Antibody substitutions against a Ruminococcus DUF2442 protein

The target is a DUF2442 domain-containing protein from Ruminococcus, possibly represented here by a single domain. Its binding site combines a stretch of helix and loop with a neighbouring stretch of strand and loop. The binder is an antibody Fv, numbered sequentially along each chain. All structures and binding effects described here come from prediction rather than measurement.

Target sequence: MKTVISVQPLSNYRLLLEFDNGEKRIGDISPLLAKPVFTFLKDTVFFNAVYIECGAVTWKDQNGNEVDICPDKLYMDSVPA

Starting design: VH: EVQLVQSGAEVKKPGSSVKVSCKASGYTVRNADMHWVRQAPGQSLEWIGYIFAPLGLLDYNQKFKNRATLTVDNPTNTAYMELSSLRSEDTAFYYCVNKGPGNQYWGQGTLVTVSS VL: DIQLTQSPSTLSASVGDRVTITCRASESLEYSRVNYLTWFQQKPGKAPKLLMYAASNLQSGVPSRFSGSGSGTEFTLTISSLQPDDFATYYCQQSYEYPLSFGQGTKVEVK

This is the structural model for those sequences.
Amino acid sequence: MKTVISVQPLSNYRLLLEFDNGEKRIGDISPLLAKPVFTFLKDTVFFNAVYIECGAVTWKDQNGNEVDICPDKLYMDSVPA
Amino acid sequence: EVQLVQSGAEVKKPGSSVKVSCKASGYTVRNADMHWVRQAPGQSLEWIGYIFAPLGLLDYNQKFKNRATLTVDNPTNTAYMELSSLRSEDTAFYYCVNKGPGNQYWGQGTLVTVSS
Amino acid sequence: DIQLTQSPSTLSASVGDRVTITCRASESLEYSRVNYLTWFQQKPGKAPKLLMYAASNLQSGVPSRFSGSGSGTEFTLTISSLQPDDFATYYCQQSYEYPLSFGQGTKVEVK
């Protein structure tokens, strides 16, 4: 099980990620923007306000609710930095 | 002060096409999803599709079988919905809906009547 | 595709009545503890008006007599004391997955 220990937003809906195993990886979030539950991230004010909660990449949506991505899925879908 | 103003009512013959415009003011159309929804008289609402121009994202309700085309013209801040091969069943009010985070704005609706 | 079924289809009520409308989804609408269900009010000749979002959040400017509840596959809209302005048709709509879909509507009419 992987956890994320740092995250930095990049241009074009990408994230610079560091996992607890020391790996640095690039996550491309743009495919998730085709899903309605992630629509709020199209606004880069929301996208850039990314943070980590309990080892998961997390955002607050327009209602203040926390929306996160499973760290194992994010690891599998990311590429080495 | 956000407004979506749609083009006027249209009467069309079966087999023709219609293009409904939706001009935004107080809001930039290219920065949010633009959805299109229709409502036949006396019936429920039906989602047609959406466009998000910055990423080239489009999705259509499969019911329309490539008959619908959604576009955005950034210089005029206007979205368009074109529906081809019209049938009498396409008679409906057509709405544009701008869906941003925490906000949802509806056009006034455009009646499209398809009759011979 | 997610189907929404509202009940009842028509409801006769008097001013002051408590009104409850149910919306049932064919699949769960929950992601990350958020339920992606919206309620609309529509009056004849007008575009729908947003009442509730995320199942239970009241839209700004909507009277507090409106409330929403539910999670997963079953949701309710409640009007605690019906007012003359509340005679209208109500729709639920899901925004969990494309294609977006609407319930068939519930018409609230004067008894």

In the starting model, heavy-chain Asp33 formed a salt bridge with target Lys42, while CDR-H2 lay against Tyr13, Leu33, Ala34 and Lys42. The light chain covered target Pro36 to Phe38, Asn63, and Asn65 to Asp68. This design served as the first lead.

Variant 1. With heavy-chain Leu57Trp and light-chain Tyr31Ile, the design ranked about level with the current lead, which was kept. In CDR-H2, tryptophan retained leucine's contacts with target Leu33 and Ala34 and added Lys42. In CDR-L1, isoleucine touched only target Pro36, giving up tyrosine's contacts with Val37, Phe38, Val67 and the Asp68 backbone. The antibody shifted, and new heavy-chain contacts may have offset the light-chain losses.

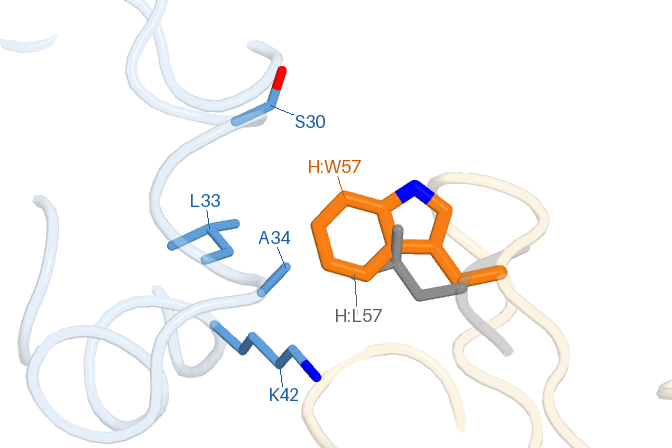
Heavy-chain Leu57Trp is shown near target Ser30, Leu33, Ala34 and Lys42, with the old side chain gray, the new one orange and target residues blue. Each close-up shows one of several predicted models, with close polar atoms joined by dashes; a bond that most other predictions lack is treated as absent in the text.

Variant 2. Heavy-chain Gly102Gln and light-chain Ser95Val brought little predicted change and were not adopted. The CDR-H3 glutamine rested against target Gln62, which glycine had only grazed, while the CDR-L3 valine stayed as marginal to Pro36 and Val37 as serine had been. Light-chain Ser32 lost its hydrogen bond to the target Glu66 backbone.

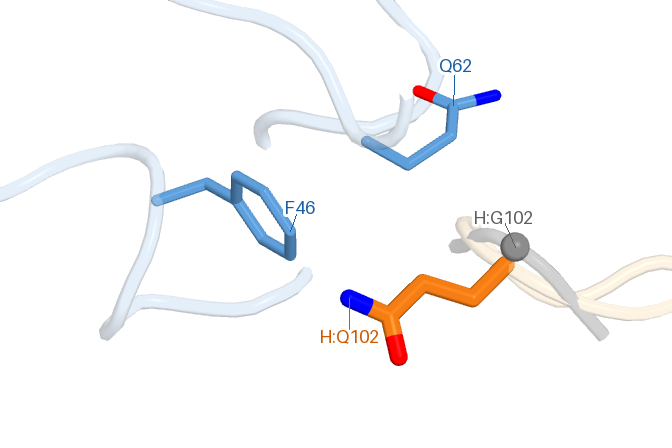
Heavy-chain Gly102Gln is shown with target Phe46 and Gln62.

Variant 3. Light-chain Ser32Asn and Tyr36Leu, both in CDR-L1, were predicted to bind worse and were dropped. Serine had hydrogen-bonded to the target backbone at Glu66 and Asp68 and touched Val67, while tyrosine had leaned on Val37. The variant could not be placed reliably, so its new contacts are unknown.

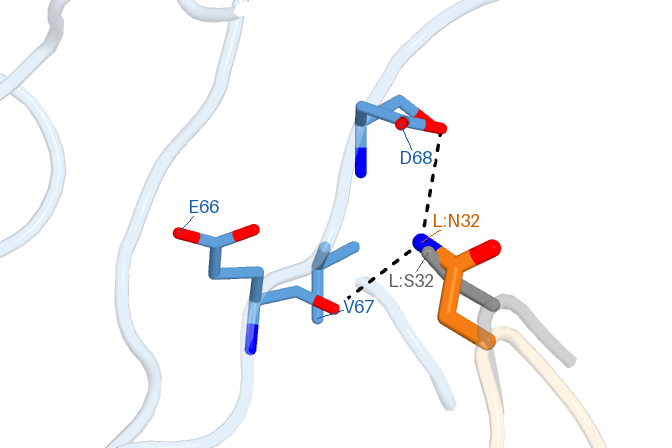
Light-chain Ser32Asn is shown with target Glu66, Val67 and Asp68.

Variant 4. Heavy-chain Phe52Tyr and Gly100Tyr gave a predicted gain and became the current lead. The CDR-H2 ring at 52 still lay against target Lys42, now with a hydroxyl that might suit those polar surroundings. Position 100 in CDR-H3 had no consistent target contact before or after, and light-chain Ser32 lost its bond to Glu66. These contacts do not explain the gain.

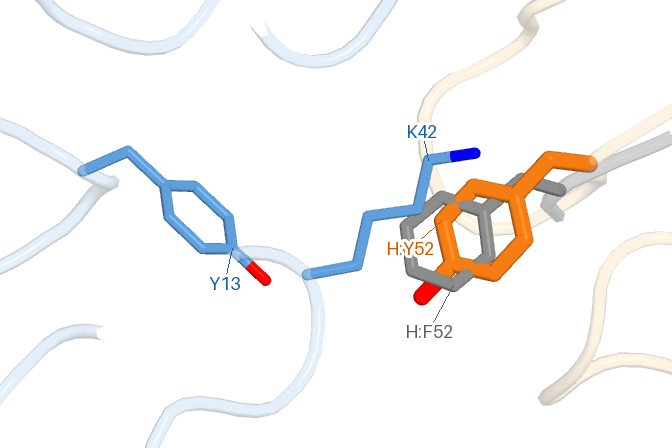
Heavy-chain Phe52Tyr is shown with target Tyr13 and Lys42.

Variant 5. Adding heavy-chain Gly102Ala and light-chain Ser95Leu ranked higher, and both were carried forward. Alanine only brushed target Gln62 and Asn63, and leucine remained at the fringe of Pro36 and Val37. Elsewhere, heavy-chain Tyr100 gained a hydrogen bond to target Asp43, and light-chain Tyr98 and Leu100 settled against Lys35 and Pro36, respectively. The benefit may have come indirectly, through loop positioning.

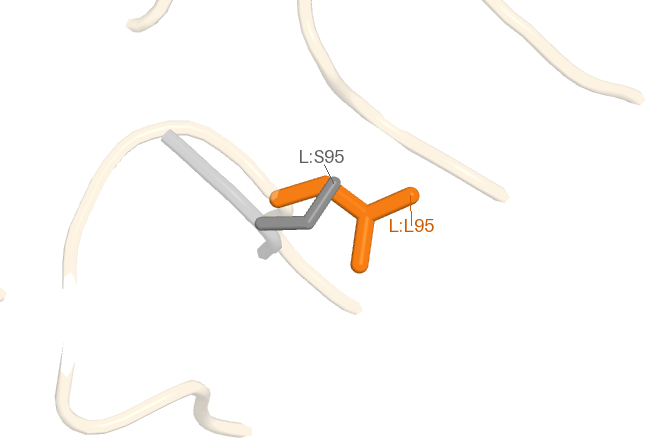
Light-chain Ser95Leu is shown, with no target residue near enough to draw.

Variant 6. A large predicted loss followed heavy-chain Ala102Thr and light-chain Tyr36Phe, so the lead stood. Threonine made fuller contact with target Gln62 than alanine had, and phenylalanine kept tyrosine's contact with Val37. The missing hydroxyl or the branched threonine might have disturbed a loop, but the contacts show no clear cause.

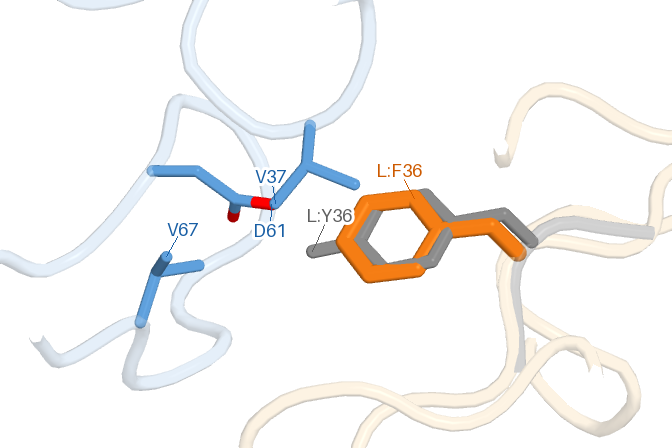
Light-chain Tyr36Phe is shown with target Val37, Asp61 and Val67.

Variant 7. Heavy-chain Pro101Tyr and Ala102Gly with light-chain Val34Ile left the ranking essentially unchanged and were not retained. Whereas the CDR-H3 proline had skimmed target Gln62, tyrosine pressed against Asp43, Phe46 and Gln62 and hydrogen-bonded to Asp43. Glycine stayed peripheral, and the CDR-L1 isoleucine kept valine's contact with target Asn65. Heavy-chain Tyr100 lost its own Asp43 bond and light-chain Leu100 left Pro36, suggesting an exchange of contacts with no net benefit.

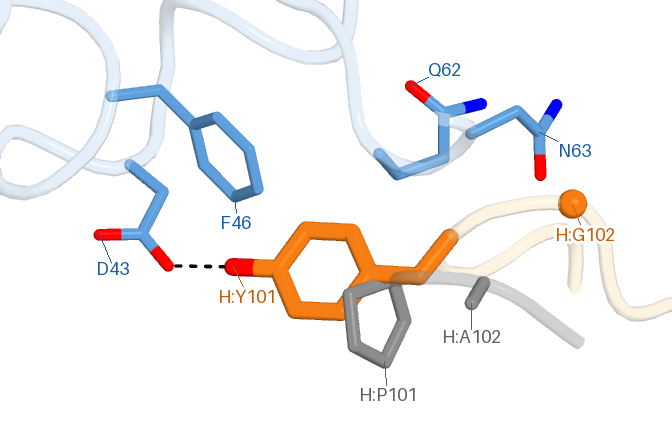
Heavy-chain Pro101Tyr and Ala102Gly are shown with target Asp43, Phe46, Gln62 and Asn63.

Variant 8. Heavy-chain Leu57Gln with light-chain Ser32Asn and Tyr96Leu ranked far lower and was discarded. Glutamine kept target Ala34 and hydrogen-bonded to Lys42 but lost the hydrophobic contact with Leu33. Asparagine kept a hydrogen bond to target Asp68 but lost serine's backbone bond and Val67 contact; light-chain Tyr31 also left Val67. Position 96 in CDR-L3 remained marginal. Asparagine may be too large for this close approach, although no variant tested it alone.

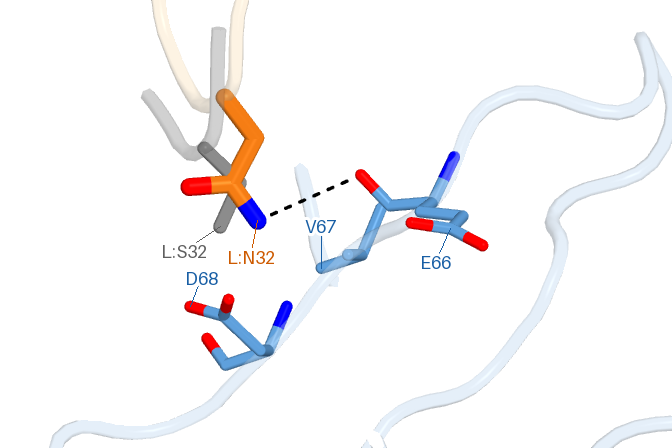
Light-chain Ser32Asn is shown beside target Glu66, Val67 and Asp68.

Variant 9. Heavy-chain Arg30Thr and Ala102Gly with light-chain Val34Ile were predicted to bind better and formed the new lead. Position 30 in CDR-H1 made no lasting target contact either way, glycine grazed target Gln62, and isoleucine stayed on Asn65. Heavy-chain Asp33 and Tyr100 lost hydrogen bonds to target Thr39 and Asp43, so the contacts leave the gain unexplained. Relative to variant 7, threonine at 30, proline at 101, or both made the difference.

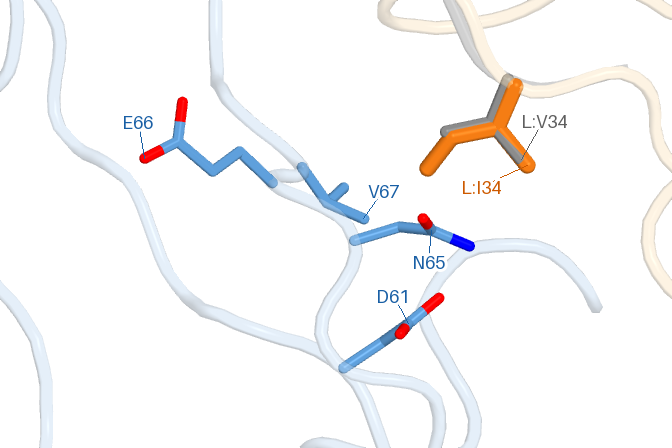
Light-chain Val34Ile is shown with target Asp61, Asn65, Glu66 and Val67.

Variant 10. Heavy-chain Tyr52Phe and light-chain Leu95Gly were expected to hurt and were set aside. Phenylalanine still met target Lys42 and glycine remained peripheral, but light-chain Tyr98 lost contact with target Lys35. A more flexible CDR-L3 could be responsible, as could removal of the hydroxyl introduced in variant 4.

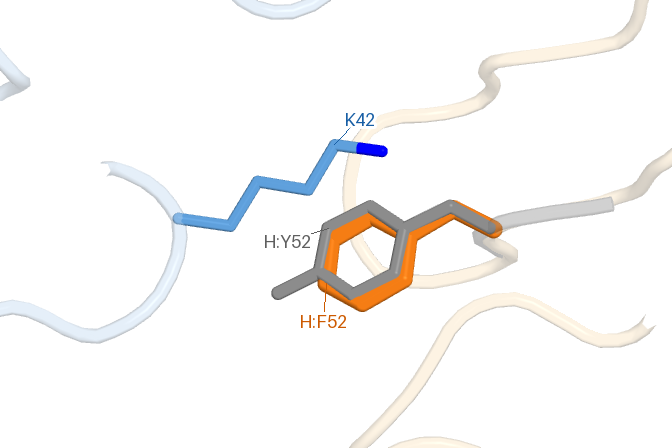
Heavy-chain Tyr52Phe is shown with target Lys42.

Variant 11. Light-chain Asn57Gly and Leu95Glu ranked higher and joined the lead. Neither residue at 57, in CDR-L2, engaged the target consistently, and glutamate, like leucine, scarcely reached target Pro36 and Val37. Added negative charge might complement the site's lysines, but no new contact supported that idea.

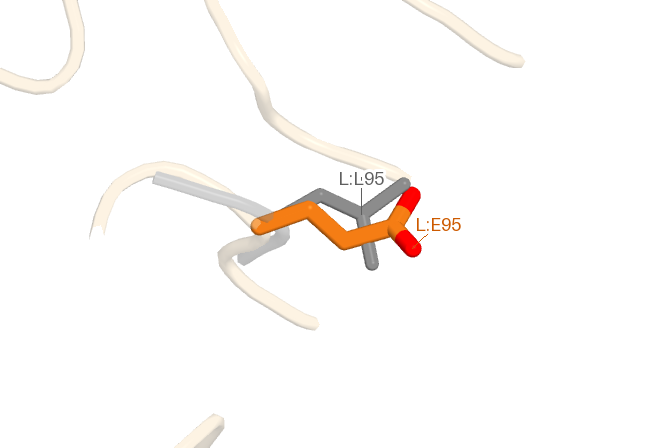
Light-chain Leu95Glu is shown, with no target residue within drawing range.

Variant 12. Heavy-chain Asp33Trp with light-chain Tyr31Phe and Ser32Lys was predicted to bind much worse and was not kept. No dependable model of the complex emerged. Tryptophan cannot reproduce aspartate's salt bridge to target Lys42, phenylalanine lacks the hydroxyl that probably bonded to the Asp68 backbone, and lysine is far longer than serine. Any of these could have contributed.

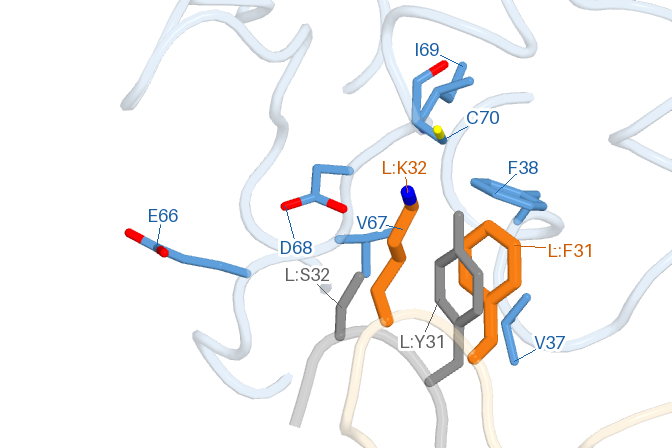
Light-chain Tyr31Phe and Ser32Lys are shown with target Val37, Phe38 and Glu66 through Cys70.

Variant 13. Light-chain Tyr31Met and Ser32Gly produced a large predicted loss, leaving the lead in place. Methionine kept only target Val37, surrendering Phe38, Val67 and the Asp68 backbone bond. Glycine retained none of serine's contacts with Val67 and Asp68. Together they apparently released CDR-L1 from the target strand.

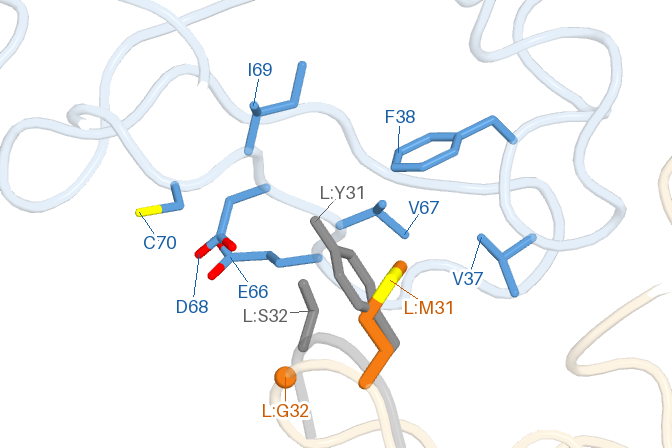
Light-chain Tyr31Met and Ser32Gly are shown with target Val37, Phe38 and Glu66 through Cys70.

Variant 14. Heavy-chain Gly102Asp and light-chain Tyr31Gly ranked much lower and were not adopted. The variant's placement was too uncertain to assign contacts. Glycine removed the ring that had spanned target Val37, Phe38 and Val67, a plausible cause, though aspartate also introduced charge at a position that had bordered Gln62.

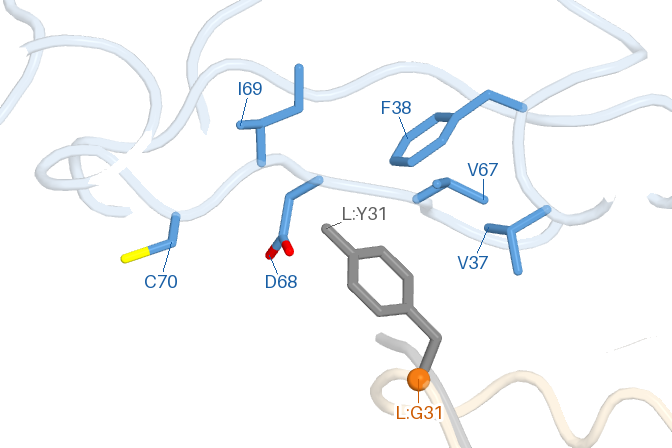
Light-chain Tyr31Gly, laid onto the earlier design's pose, is shown with target Val37, Phe38 and Val67 through Cys70.

Variant 15. Heavy-chain Pro101Ile with light-chain Tyr31Gln and Tyr96Lys was inferior by the score, and the lead was retained. Isoleucine traded proline's contact with target Gln62 for Phe46, while position 96 stayed peripheral. Glutamine only skimmed target Val37 and Phe38 and lost Val67 and the Asp68 backbone bond, probably covering this hydrophobic patch less well than tyrosine.

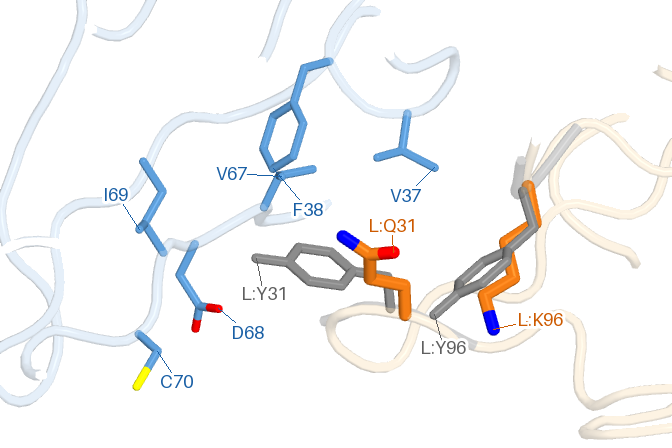
Light-chain Tyr31Gln and Tyr96Lys are shown with target Val37, Phe38 and Val67 through Cys70.

The best design overall was variant 11, which ranked far above the start and had a confidently predicted interface. It carried heavy-chain Arg30Thr, Phe52Tyr and Gly100Tyr and light-chain Val34Ile, Asn57Gly and Ser95Glu.

Final design: VH: EVQLVQSGAEVKKPGSSVKVSCKASGYTVTNADMHWVRQAPGQSLEWIGYIYAPLGLLDYNQKFKNRATLTVDNPTNTAYMELSSLRSEDTAFYYCVNKYPGNQYWGQGTLVTVSS VL: DIQLTQSPSTLSASVGDRVTITCRASESLEYSRINYLTWFQQKPGKAPKLLMYAASGLQSGVPSRFSGSGSGTEFTLTISSLQPDDFATYYCQQEYEYPLSFGQGTKVEVK

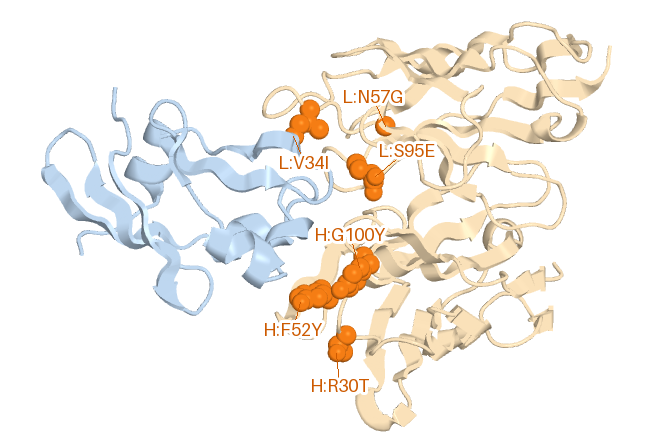
The whole final complex is shown with the target pale blue, the binder pale orange and side chains that differ from the start as orange spheres.

Against this target, the predictions favor light-chain Tyr31, its ring covering target Val37, Phe38 and Val67, beside a small, hydrogen-bonding Ser32 at Asp68. Further light-chain support comes from an aliphatic residue at 34 against target Asn65 and tyrosines at 36, 53 and 98 against Val37, Asn63 and Ala34 to Pro36, respectively. On the heavy chain, they favor acidic Asp33 and aromatic Tyr52 at target Lys42, hydrophobic residues at 55 and 57 over Tyr13, Leu33 and Ala34, and Pro101 by Gln62.

Substitutions never came singly, so individual preferences remain inferences. The predicted gains arose from conservative or peripheral changes, while extra CDR-H3 contacts did not ensure improvement. The predictions argue against replacing light-chain Ser32 or Tyr36, or putting bulk or a polar group in place of heavy-chain Asp33 or Leu57, respectively. They also disfavor replacing light-chain Tyr31, whose loss was tolerated only once, alongside heavy-chain Leu57Trp and a shifted pose.